Glycogen synthase and a nanobody: reading an interface one round at a time

The target is glycogen synthase from Candidatus Nanohaloarchaea, possibly one domain of it: MKILVISRKLSDGEDVSEYVKYLTSYLADAGHKVTLAIFEQDCSSEFSERVSVEVFSSKFDSEDFYNRTMMLNNRVKSILEEYDFDLVHANDWSTVSAGISVSGRQEIPLFMTLHSTENQRGFANKHSSSISEMEWKGVYNSEKVFVNNKKSINSVLDDLDAPRDKVKLIDPISDHWPEKVLKTYRKALNREEGCRSFISMISNL
The starting binder is a nanobody of 113 residues: DVQLQASGGGSVQAGGSLRLSCVASQNPVYIFRFGWYRQVPGSQRERVALIFAGITDYAGSVEGRFTISRDNAKNSIYLQMNNLKPEDSAVYYCRAERSKDYWGQGTQVTVSS

Folding the sequences together gives this model.
Amino acid sequence: MKILVISRKLSDGEDVSEYVKYLTSYLADAGHKVTLAIFEQDCSSEFSERVSVEVFSSKFDSEDFYNRTMMLNNRVKSILEEYDFDLVHANDWSTVSAGISVSGRQEIPLFMTLHSTENQRGFANKHSSSISEMEWKGVYNSEKVFVNNKKSINSVLDDLDAPRDKVKLIDPISDHWPEKVLKTYRKALNREEGCRSFISMISNL
Amino acid sequence: DVQLQASGGGSVQAGGSLRLSCVASQNPVYIFRFGWYRQVPGSQRERVALIFAGITDYAGSVEGRFTISRDNAKNSIYLQMNNLKPEDSAVYYCRAERSKDYWGQGTQVTVSS
Repeated sequence: MKILVISRKLSDGEDVSEYVKYLTSYLADAGHKVTLAIFEQDCSSEFSERVSVEVFSSKFDSEDFYNRTMMLNNRVKSILEEYDFDLVHANDWSTVSAGISVSGRQEIPLFMTLHSTENQRGFANKHSSSISEMEWKGVYNSEKVFVNNKKSINSVLDDLDAPRDKVKLIDPISDHWPEKVLKTYRKALNREEGCRSFISMISNL
Repeated sequence: DVQLQASGGGSVQAGGSLRLSCVASQNPVYIFRFGWYRQVPGSQRERVALIFAGITDYAGSVEGRFTISRDNAKNSIYLQMNNLKPEDSAVYYCRAERSKDYWGQGTQVTVSS
């Protein structure tokens, strides 16, 4: 499969970065073409020769964090000129706008990991309502939403009103957790291919 | 690919402390799940501690006595073992996981009563 993963930052020892590095390395080692799109690289370490890292940082220094994040999401669209993908996986609210756009433009399934929700983070930002809305849009547009722990399940179900059948607990401490992610990808692609084939067949009648 | 070298084992009296080290080469430690396992002859290896993505996990028999840690600059994983008991005597192995398992050669810990 040709897999796009989008994350905000690639940094040594940062929790989301470790998750993303581990998952993308696993997928690449399993023989998939993996592209990792990021807004900021704060490390020099290579973690896999087979993961293509695309950095979309720019000079939006005069904008607040939320507005800069939205502008950077818009720049990820340029990756569509070089690559096509079978699926896209966004990490947290900060990358979901790019994930939705790529999913819609290429007609591919979107997956999302919510490492935490804005409600779990205290809802104390002047943009918290907009951030929570982006989280909700990610849930709405995703084939599946991965969460790392039971607290995040409760927040996604209760605070974001997510359908239970969209939410999947994949604890990164558990054995074989990236294989569970990969199996979820494969299940969705088989469903999407079946649906497209059925629609095409009906259209020819 | 990663190569692991475990060290720091030895003999200690009950109530003592030891610090195990596992040095990785060829790849950074932070792209793997890391753990310490132990094996007594005639038994399967059991997981003692695990570290990944800001999360640590411990076997119930060692919780509160053992601490797993990581030093990215030294490309190393540690196990601080305090208040050691004779039942902690085993060969201790470090393990790195991604798509495959990579094991260190092990280091013997012997706790005398």

Where does the nanobody sit? On the target it covers a helical stretch running from Asp15 to Asp29, the nearby loop residues Asp12, Ser45 and Phe47, and a second loop around Pro172 to Asp175, with Trp177 just beyond. The site mixes acidic side chains with greasy and aromatic ones. All three binder loops take part: CDR1 through Tyr30, Ile31 and Arg33, CDR2 through Leu50 to Asp57, and CDR3 through Glu97, Arg98 and Ser99. Framework residues Arg47 and Arg70 add salt bridges to the target's Asp175 and Glu18. Numbering is sequential along each chain, not an antibody scheme.

Everything here, structures and binding effects alike, comes from computation; nothing has been measured at the bench. Each round changes the incumbent, the best design so far, and a variant replaces it only if it is predicted to bind better.

1. What happens to the starting design with Pro28→Thr + Asp57→Ile + Ser99→Ile? Prediction: the trio is predicted to weaken binding, and the incumbent stays. In the incumbent, Ser99 in CDR3 hydrogen-bonds to the target's Asp29, Asp57 in CDR2 rests against Ile173, and Pro28 in CDR1 only grazes Ser45. The model finds no reliable placement for the variant, so its new contacts cannot be read. One likely factor is that isoleucine cannot hydrogen-bond to Asp29 through its side chain, though the three mutations are not separated.

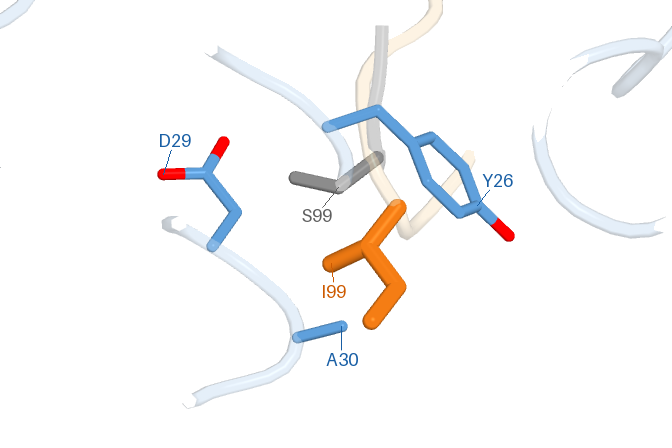
Ser99→Ile, with the old side chain in gray, the new one in orange and the target's Tyr26, Asp29 and Ala30 in blue. Dashes in these pictures mark polar contacts in a single prediction; the text follows the consensus of the predictions, so the two can differ.

2. Can the incumbent do without a side chain at CDR1 position 33, as in Arg33→Gly? Prediction: this single mutation is predicted to be very harmful, so the incumbent is kept. Arg33 reaches the target's second loop, where it forms a salt bridge with Asp175, hydrogen-bonds to the backbone of Ile173 and Ser174, and lies against Tyr22 and Ile173. No dependable pose emerges for the variant. Glycine has no side chain to supply any of this, which probably accounts for the large loss.

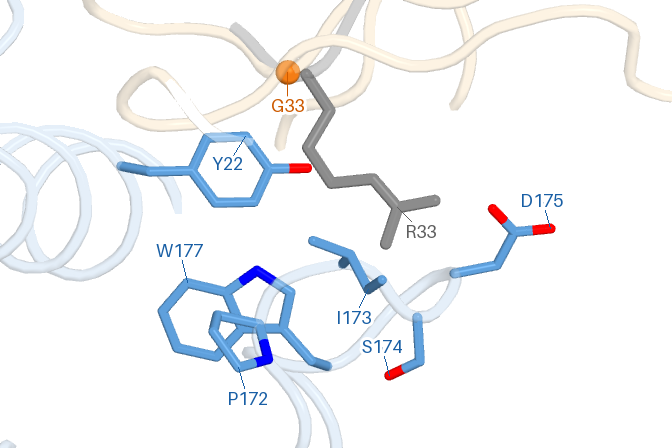
Arg33→Gly, shown with the target's Tyr22, Pro172, Ile173, Ser174, Asp175 and Trp177.

3. How does the incumbent respond to Tyr30→Asn + Phe52→Leu + Ala53→Gly? Prediction: predicted affinity falls, and the design to beat is unchanged. Tyr30, in CDR1, hydrogen-bonds to the target's Asp12 and Ser45 and also touches Lys21. In CDR2, Phe52 nestles among Glu18, Tyr19, Tyr22, Pro172 and Trp177, while the backbone of Ala53 hydrogen-bonds to Glu18. The variant's pose is too uncertain to show what replaces these contacts. The loss of two aromatic rings may contribute, but the round cannot say which mutation matters most.

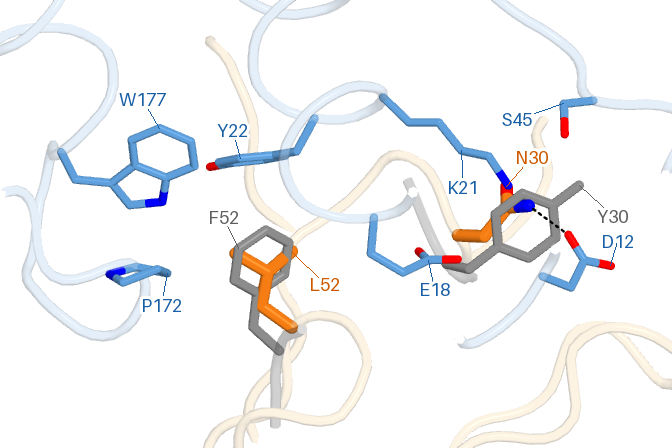
Tyr30→Asn and Phe52→Leu, shown with the target's Asp12, Glu18, Lys21, Tyr22, Ser45, Pro172 and Trp177.

4. Does a larger aromatic suit CDR2 when Pro28→Leu + Phe52→Trp + Asp57→Ser are made together? Prediction: predicted binding is reduced, and the incumbent carries on. Phe52 already touches five target residues, from Glu18 on the helix to Trp177. Asp57 leans on Ile173, and Pro28 has only a marginal contact with Ser45. Again the model gives no trustworthy arrangement for the variant. Tryptophan's extra bulk may be hard to fit in so crowded a spot, but that remains a guess while the other two mutations are present.

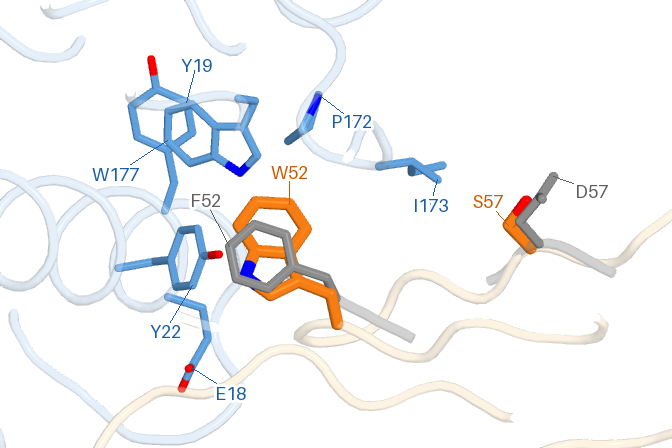
Phe52→Trp and Asp57→Ser, shown with the target's Glu18, Tyr19, Tyr22, Pro172, Ile173 and Trp177.

5. And if the ring at position 52 keeps its size but gains a hydroxyl, in Phe32→Leu + Phe52→Tyr + Ile55→Leu? Prediction: the combination is predicted to be harmful, so the incumbent holds its place. Phe52 is in its usual cluster of target contacts, Ile55 in CDR2 sits against Pro172 and Ile173, and Phe32 in CDR1 brushes Tyr22. The variant's interface is unresolved. Tyrosine's added polar group may be unwelcome among the packed side chains, yet either leucine could equally be involved.

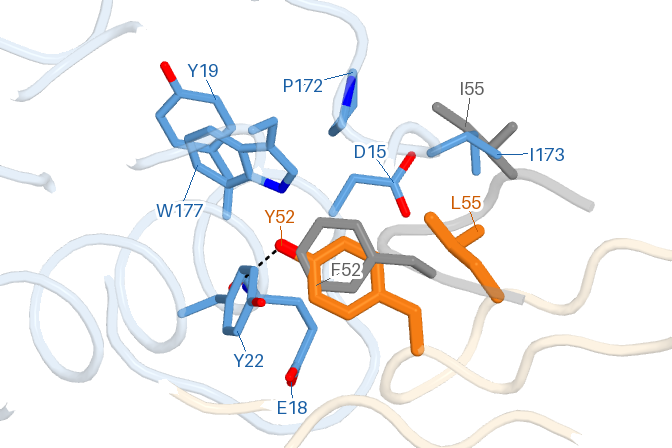
Phe52→Tyr and Ile55→Leu, shown with the target's Asp15, Glu18, Tyr19, Tyr22, Pro172, Ile173 and Trp177.

6. What does the single mutation Ile31→Thr do in CDR1? Prediction: it is predicted to strengthen binding by a large margin, and the variant becomes the incumbent. Ile31 touches the target's Lys21 and Phe47; Thr31 keeps Phe47 but not Lys21. Elsewhere Ala53 gains a contact with Asp15 and Arg98 one with Tyr26, while Tyr30 loses its hydrogen bond to Asp12 and Arg98 its hydrogen bond to the backbone of Phe47. This mixed tally does not explain so large a gain. Threonine's smaller, more polar side chain may simply suit the spot better.

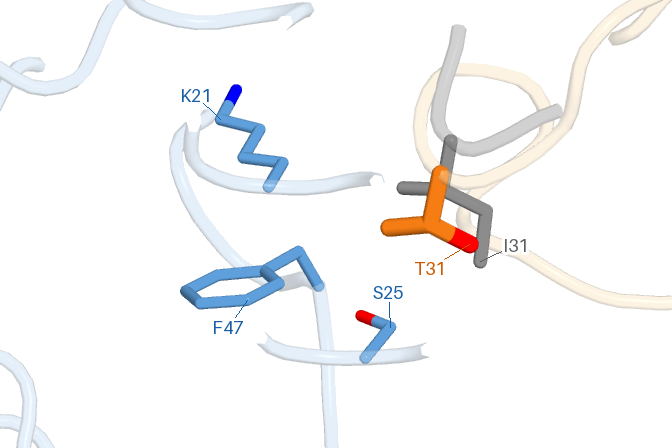
Ile31→Thr, shown with the target's Lys21, Ser25 and Phe47.

7. With Thr31 in place, what follows from Phe52→Tyr + Ile55→Met + Arg98→Thr? Prediction: predicted affinity falls steeply, and the incumbent is retained. Arg98, in CDR3, forms a salt bridge with the target's Asp29 and lies along Tyr22, Ser25 and Tyr26. Phe52 and Ile55 hold their CDR2 contacts, the latter with Ile173. No clear pose is available for the variant. Uncharged threonine cannot form the salt bridge to Asp29, a plausible part of the loss, although the mutations at 52 and 55 may share in it.

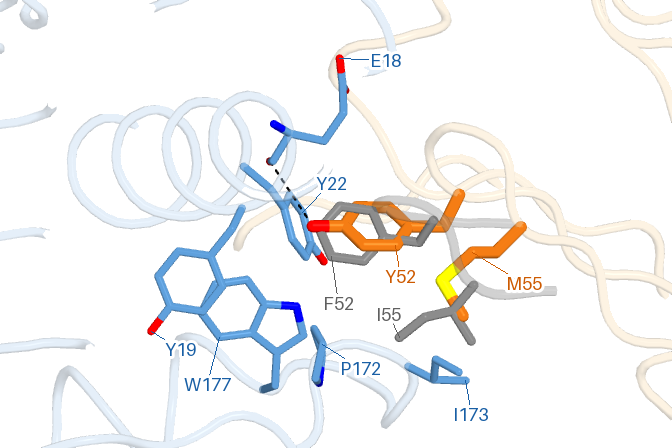
Phe52→Tyr and Ile55→Met, shown with the target's Glu18, Tyr19, Tyr22, Pro172, Ile173 and Trp177.

8. Would opposite charges at two neighboring contact points help, as in Tyr30→Asp + Ala53→Lys + Ile55→Leu? Prediction: the set is predicted to be strongly harmful, and the incumbent survives. Tyr30 lies against the target's Asp12 and Phe47, Ala53 touches Asp15 and hydrogen-bonds to Glu18 through its backbone, and Ile55 meets Ile173. The model does not settle on a position for the variant. An aspartate at 30 would bring negative charge near Asp12, which is probably unfavorable; the separate effects of the other two are unknown.

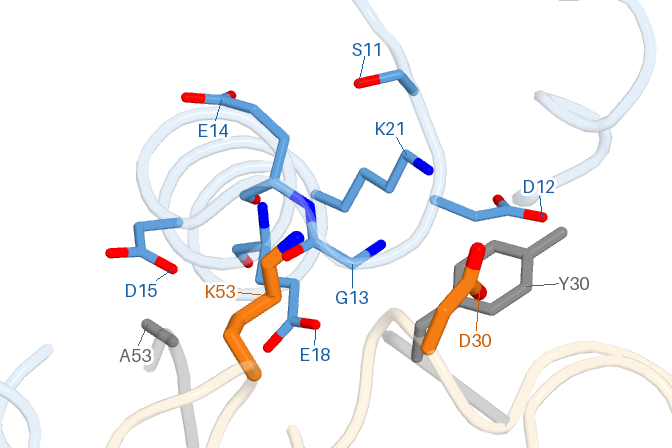
Tyr30→Asp and Ala53→Lys, laid onto the earlier design's pose, with the target's Ser11, Asp12, Gly13, Glu14, Asp15, Glu18 and Lys21.

9. Can greasier and stiffer residues serve in Thr31→Leu + Leu50→Phe + Asp57→Pro? Prediction: predicted binding is greatly reduced, leaving the incumbent as it was. Here the variant's pose is readable, and it looks surprisingly familiar. Leu31 still touches the target's Phe47, while Phe50 and Pro57, both in CDR2, still touch Ile173, just as the residues they replace do. The listed contacts therefore do not explain the loss, and nothing assigns it to one mutation.

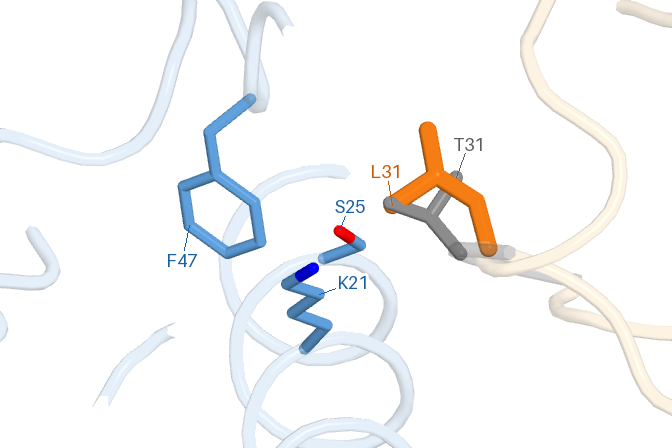
Thr31→Leu, shown with the target's Lys21, Ser25 and Phe47.

10. What is the effect of Tyr30→Phe + Phe34→Tyr + Ile55→Lys? Prediction: the trio is predicted to be helpful, and it becomes the new incumbent. The clearest change is in CDR2, where Ile55 touches only Ile173. Lys55 forms a salt bridge with the target's Asp171, hydrogen-bonds to the backbone of Asn148, and also touches Pro172 and Ile173. Phe30 keeps the contact with Asp12 but not Phe47, position 34 has no steady target contact either way, and Asp57 loses Ile173. Pairing a positive lysine with a negative aspartate is a likely source of the gain, though it is not tested alone.

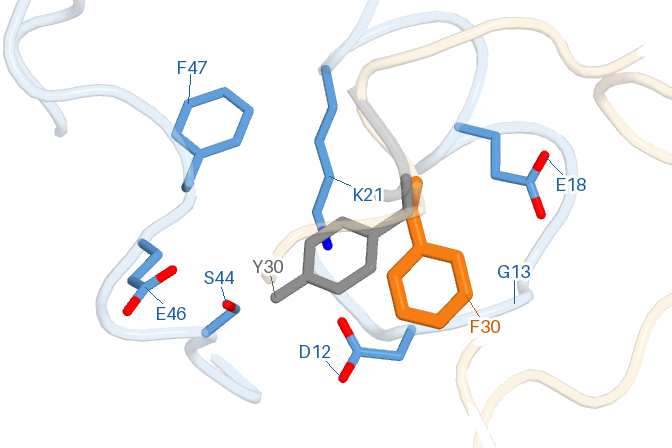
Tyr30→Phe, shown with the target's Asp12, Gly13, Glu18, Lys21, Ser44, Glu46 and Phe47.

11. Does a positive charge help at the edge of CDR1, in Pro28→Lys? Prediction: predicted binding is essentially unchanged, so the incumbent stays. Pro28 touches the target's Glu46 and Phe47. Lys28 has only a faint contact with Phe47, and Leu50 loses its contact with Ile173. Opposite charges could in principle attract here, but no salt bridge to Glu46 appears, which may be why the lysine brings no benefit.

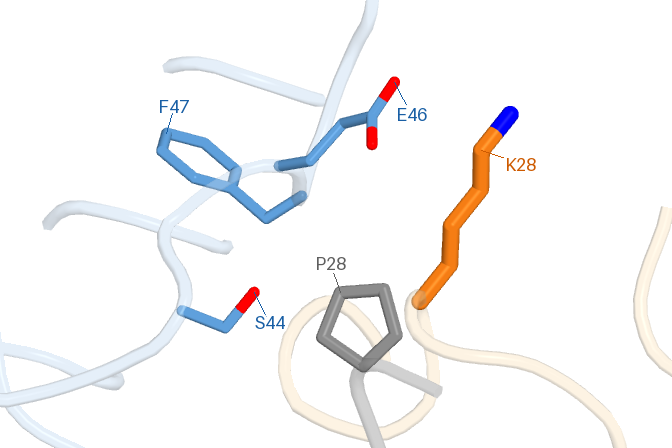
Pro28→Lys, shown with the target's Ser44, Glu46 and Phe47.

12. What becomes of the incumbent under Asn27→Arg + Thr31→Met + Ala53→Asn? Prediction: the three are predicted to weaken binding severely, and the incumbent remains. Thr31 touches the target's Phe47, Ala53 touches Asp15 and hydrogen-bonds to Glu18 through its backbone, and Asn27, in CDR1, skims Glu46. The variant has no pose firm enough to interpret. Methionine is bulkier and less polar than threonine, which may count against it at 31, but the round leaves the blame shared.

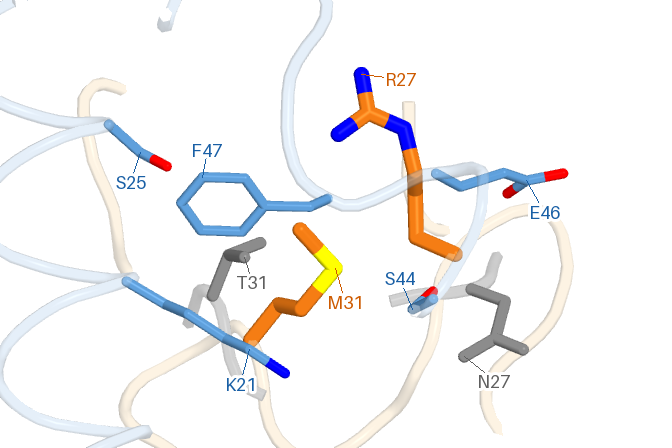
Asn27→Arg and Thr31→Met, laid onto the earlier design's pose, with the target's Lys21, Ser25, Ser44, Glu46 and Phe47.

13. How well does the interface tolerate Phe30→Leu + Thr31→Asn + Arg98→Ile? Prediction: predicted affinity drops heavily, and the incumbent is not replaced. Leu30 keeps its contact with the target's Asp12, but Asn31 trades Phe47 for Lys21. Ile98 still meets Tyr22 and Ser25 while losing Tyr26 and the salt bridge with Asp29. Pro28 also loses Glu46, and Arg33 loses Trp177. Removing the positive charge opposite Asp29 is a reasonable suspect, without being the proven cause.

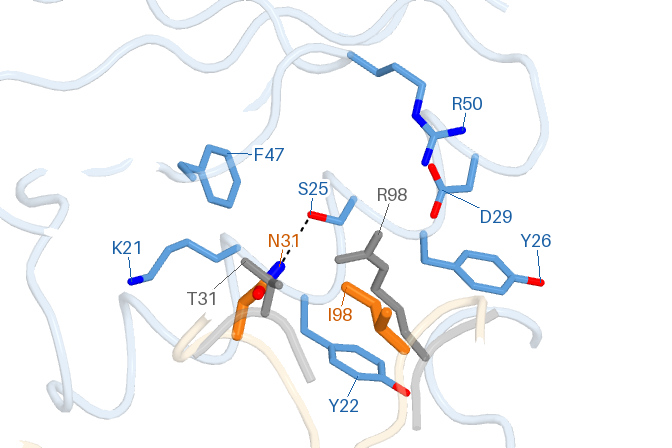
Thr31→Asn and Arg98→Ile, shown with the target's Lys21, Tyr22, Ser25, Tyr26, Asp29, Phe47 and Arg50.

14. Can the charge at CDR3 position 97 be reversed, with Glu97→Lys? Prediction: this lone mutation is predicted to be very harmful, and the incumbent endures. Glu97 hydrogen-bonds to the target's Tyr22, whereas Lys97 has only a slight contact there. The disturbance spreads to its neighbors: Arg98 loses Ser25 and Tyr26, and Ser99 loses its hydrogen bond to Asp29. A lysine beside Arg98 puts two positive charges side by side, which may unsettle this part of the loop.

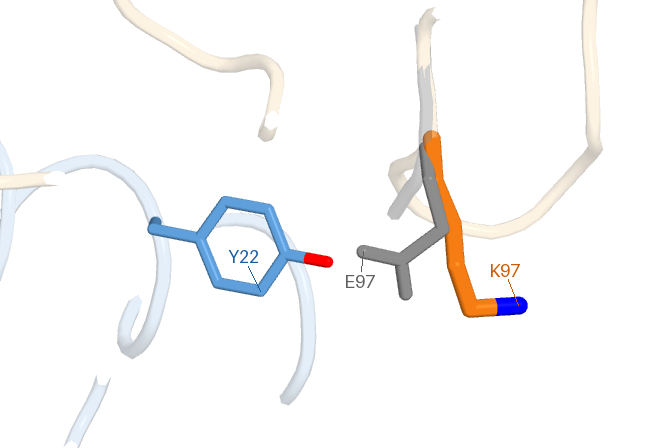
Glu97→Lys, shown with the target's Tyr22.

15. Is a greasy side chain enough at position 33, in Arg33→Leu? Prediction: predicted binding is reduced, so the incumbent keeps its standing. Leu33 touches the target's Tyr22 and Ile173, but the salt bridge with Asp175, the hydrogen bonds to the backbone of Pro172, Ile173 and Ser174, and the contact with Trp177 all go. There is some compensation: Arg95 forms a salt bridge with Asp175, Glu97 gains a backbone hydrogen bond to Tyr22, and Asp57 touches Ile173. Leucine's side chain cannot hydrogen-bond, which probably outweighs these gains.

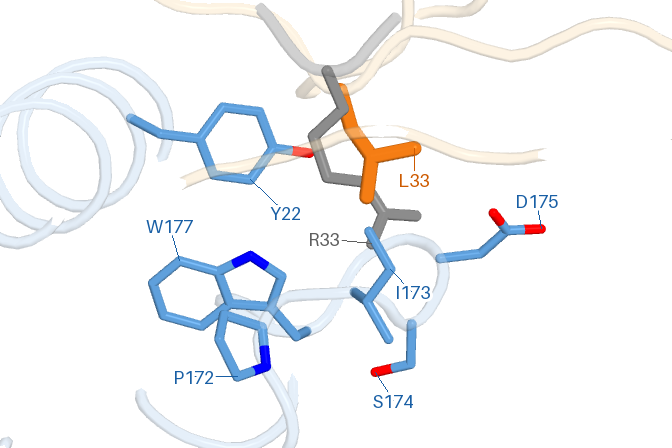
Arg33→Leu, shown with the target's Tyr22, Pro172, Ile173, Ser174, Asp175 and Trp177.

16. Does the shape of the greasy residue at CDR2 position 50 matter, in Leu50→Ile? Prediction: the swap is predicted to be harmless, with no real gain, and the incumbent is left in place. Both residues touch the target's Ile173. Pro28 loses Glu46 and Arg33 loses Trp177, without a visible cost. Leucine and isoleucine are similar in size and equally nonpolar, which fits the flat result.

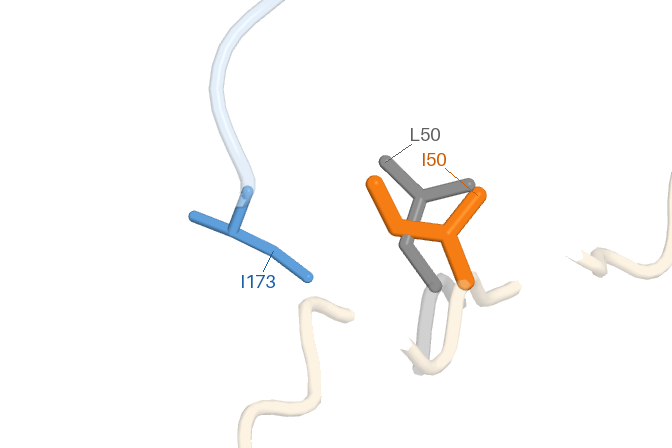
Leu50→Ile, shown with the target's Ile173.

17. What does the incumbent make of Pro28→Gly + Phe30→His + Asp57→Arg? Prediction: predicted affinity rises, and this variant takes over as the incumbent. Asp57 has little contact with the target; Arg57 forms a salt bridge with Asp171 and touches Ile173. His30 keeps Asp12, and Gly28 barely reaches Glu46. Thr31 gains Ser25 and framework Asn72 gains Gly13, while Arg33 loses Trp177 and its salt bridge with Asp175. Replacing a negative charge with a positive one near Asp171 plausibly helps, though the mutations at 28 and 30 are not ruled out.

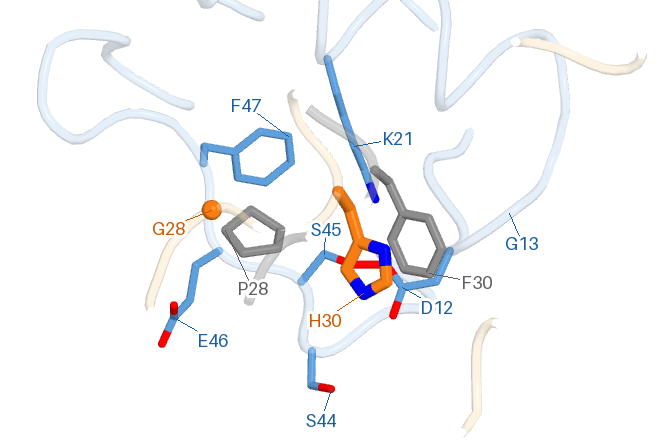
Pro28→Gly and Phe30→His, shown with the target's Asp12, Gly13, Lys21, Ser44, Ser45, Glu46 and Phe47.

The last incumbent is the best design overall, with predicted binding far stronger than that of the start. It carries Pro28→Gly, Tyr30→His, Ile31→Thr, Phe34→Tyr, Ile55→Lys and Asp57→Arg: DVQLQASGGGSVQAGGSLRLSCVASQNGVHTFRYGWYRQVPGSQRERVALIFAGKTRYAGSVEGRFTISRDNAKNSIYLQMNNLKPEDSAVYYCRAERSKDYWGQGTQVTVSS

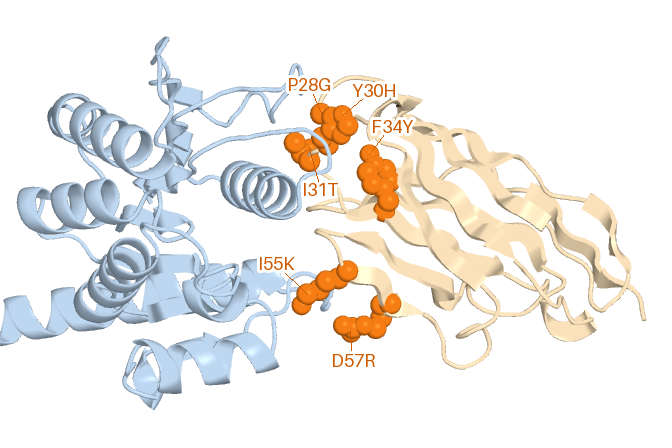
The whole final complex, with the target in pale blue, the binder in pale orange and the side chains that differ from the start as orange spheres.

What does this target want from a binder? The predictions favor positive side chains facing its acidic residues. Arg98 pairs with Asp29, and both rounds that remove it lose heavily, though always in company. Lys55 and Arg57 pair with Asp171, each arriving in a group that improves. Arg33 has the firmest support, since glycine and leucine each fail there alone; its hydrogen bonds to the 172–174 backbone persist in the final design even without the Asp175 salt bridge. Arg47 and Arg70 also form salt bridges, but no round tests them.

Between the charges, the predictions favor phenylalanine at 52: leucine, tryptophan and tyrosine all appear only in losing groups. Position 50 accepts leucine or isoleucine. Threonine at 31 is well supported against isoleucine, while leucine, methionine and asparagine there appear only in losing combinations. At 30, phenylalanine and histidine occur in improving groups, and asparagine, aspartate and leucine in losing ones, which hints at a preference for a ring. Ala53, Glu97 and Ser99 are best left alone, with the evidence clearest for Glu97, whose reversal fails by itself. Position 28 seems more forgiving, at least of lysine.

What should be avoided? Above all, losing Arg33 or reversing the charge at 97; more tentatively, removing Arg98, placing negative charge near Asp12, or altering Phe52. Preserved contacts are no guarantee either, as the Leu31, Phe50 and Pro57 combination shows.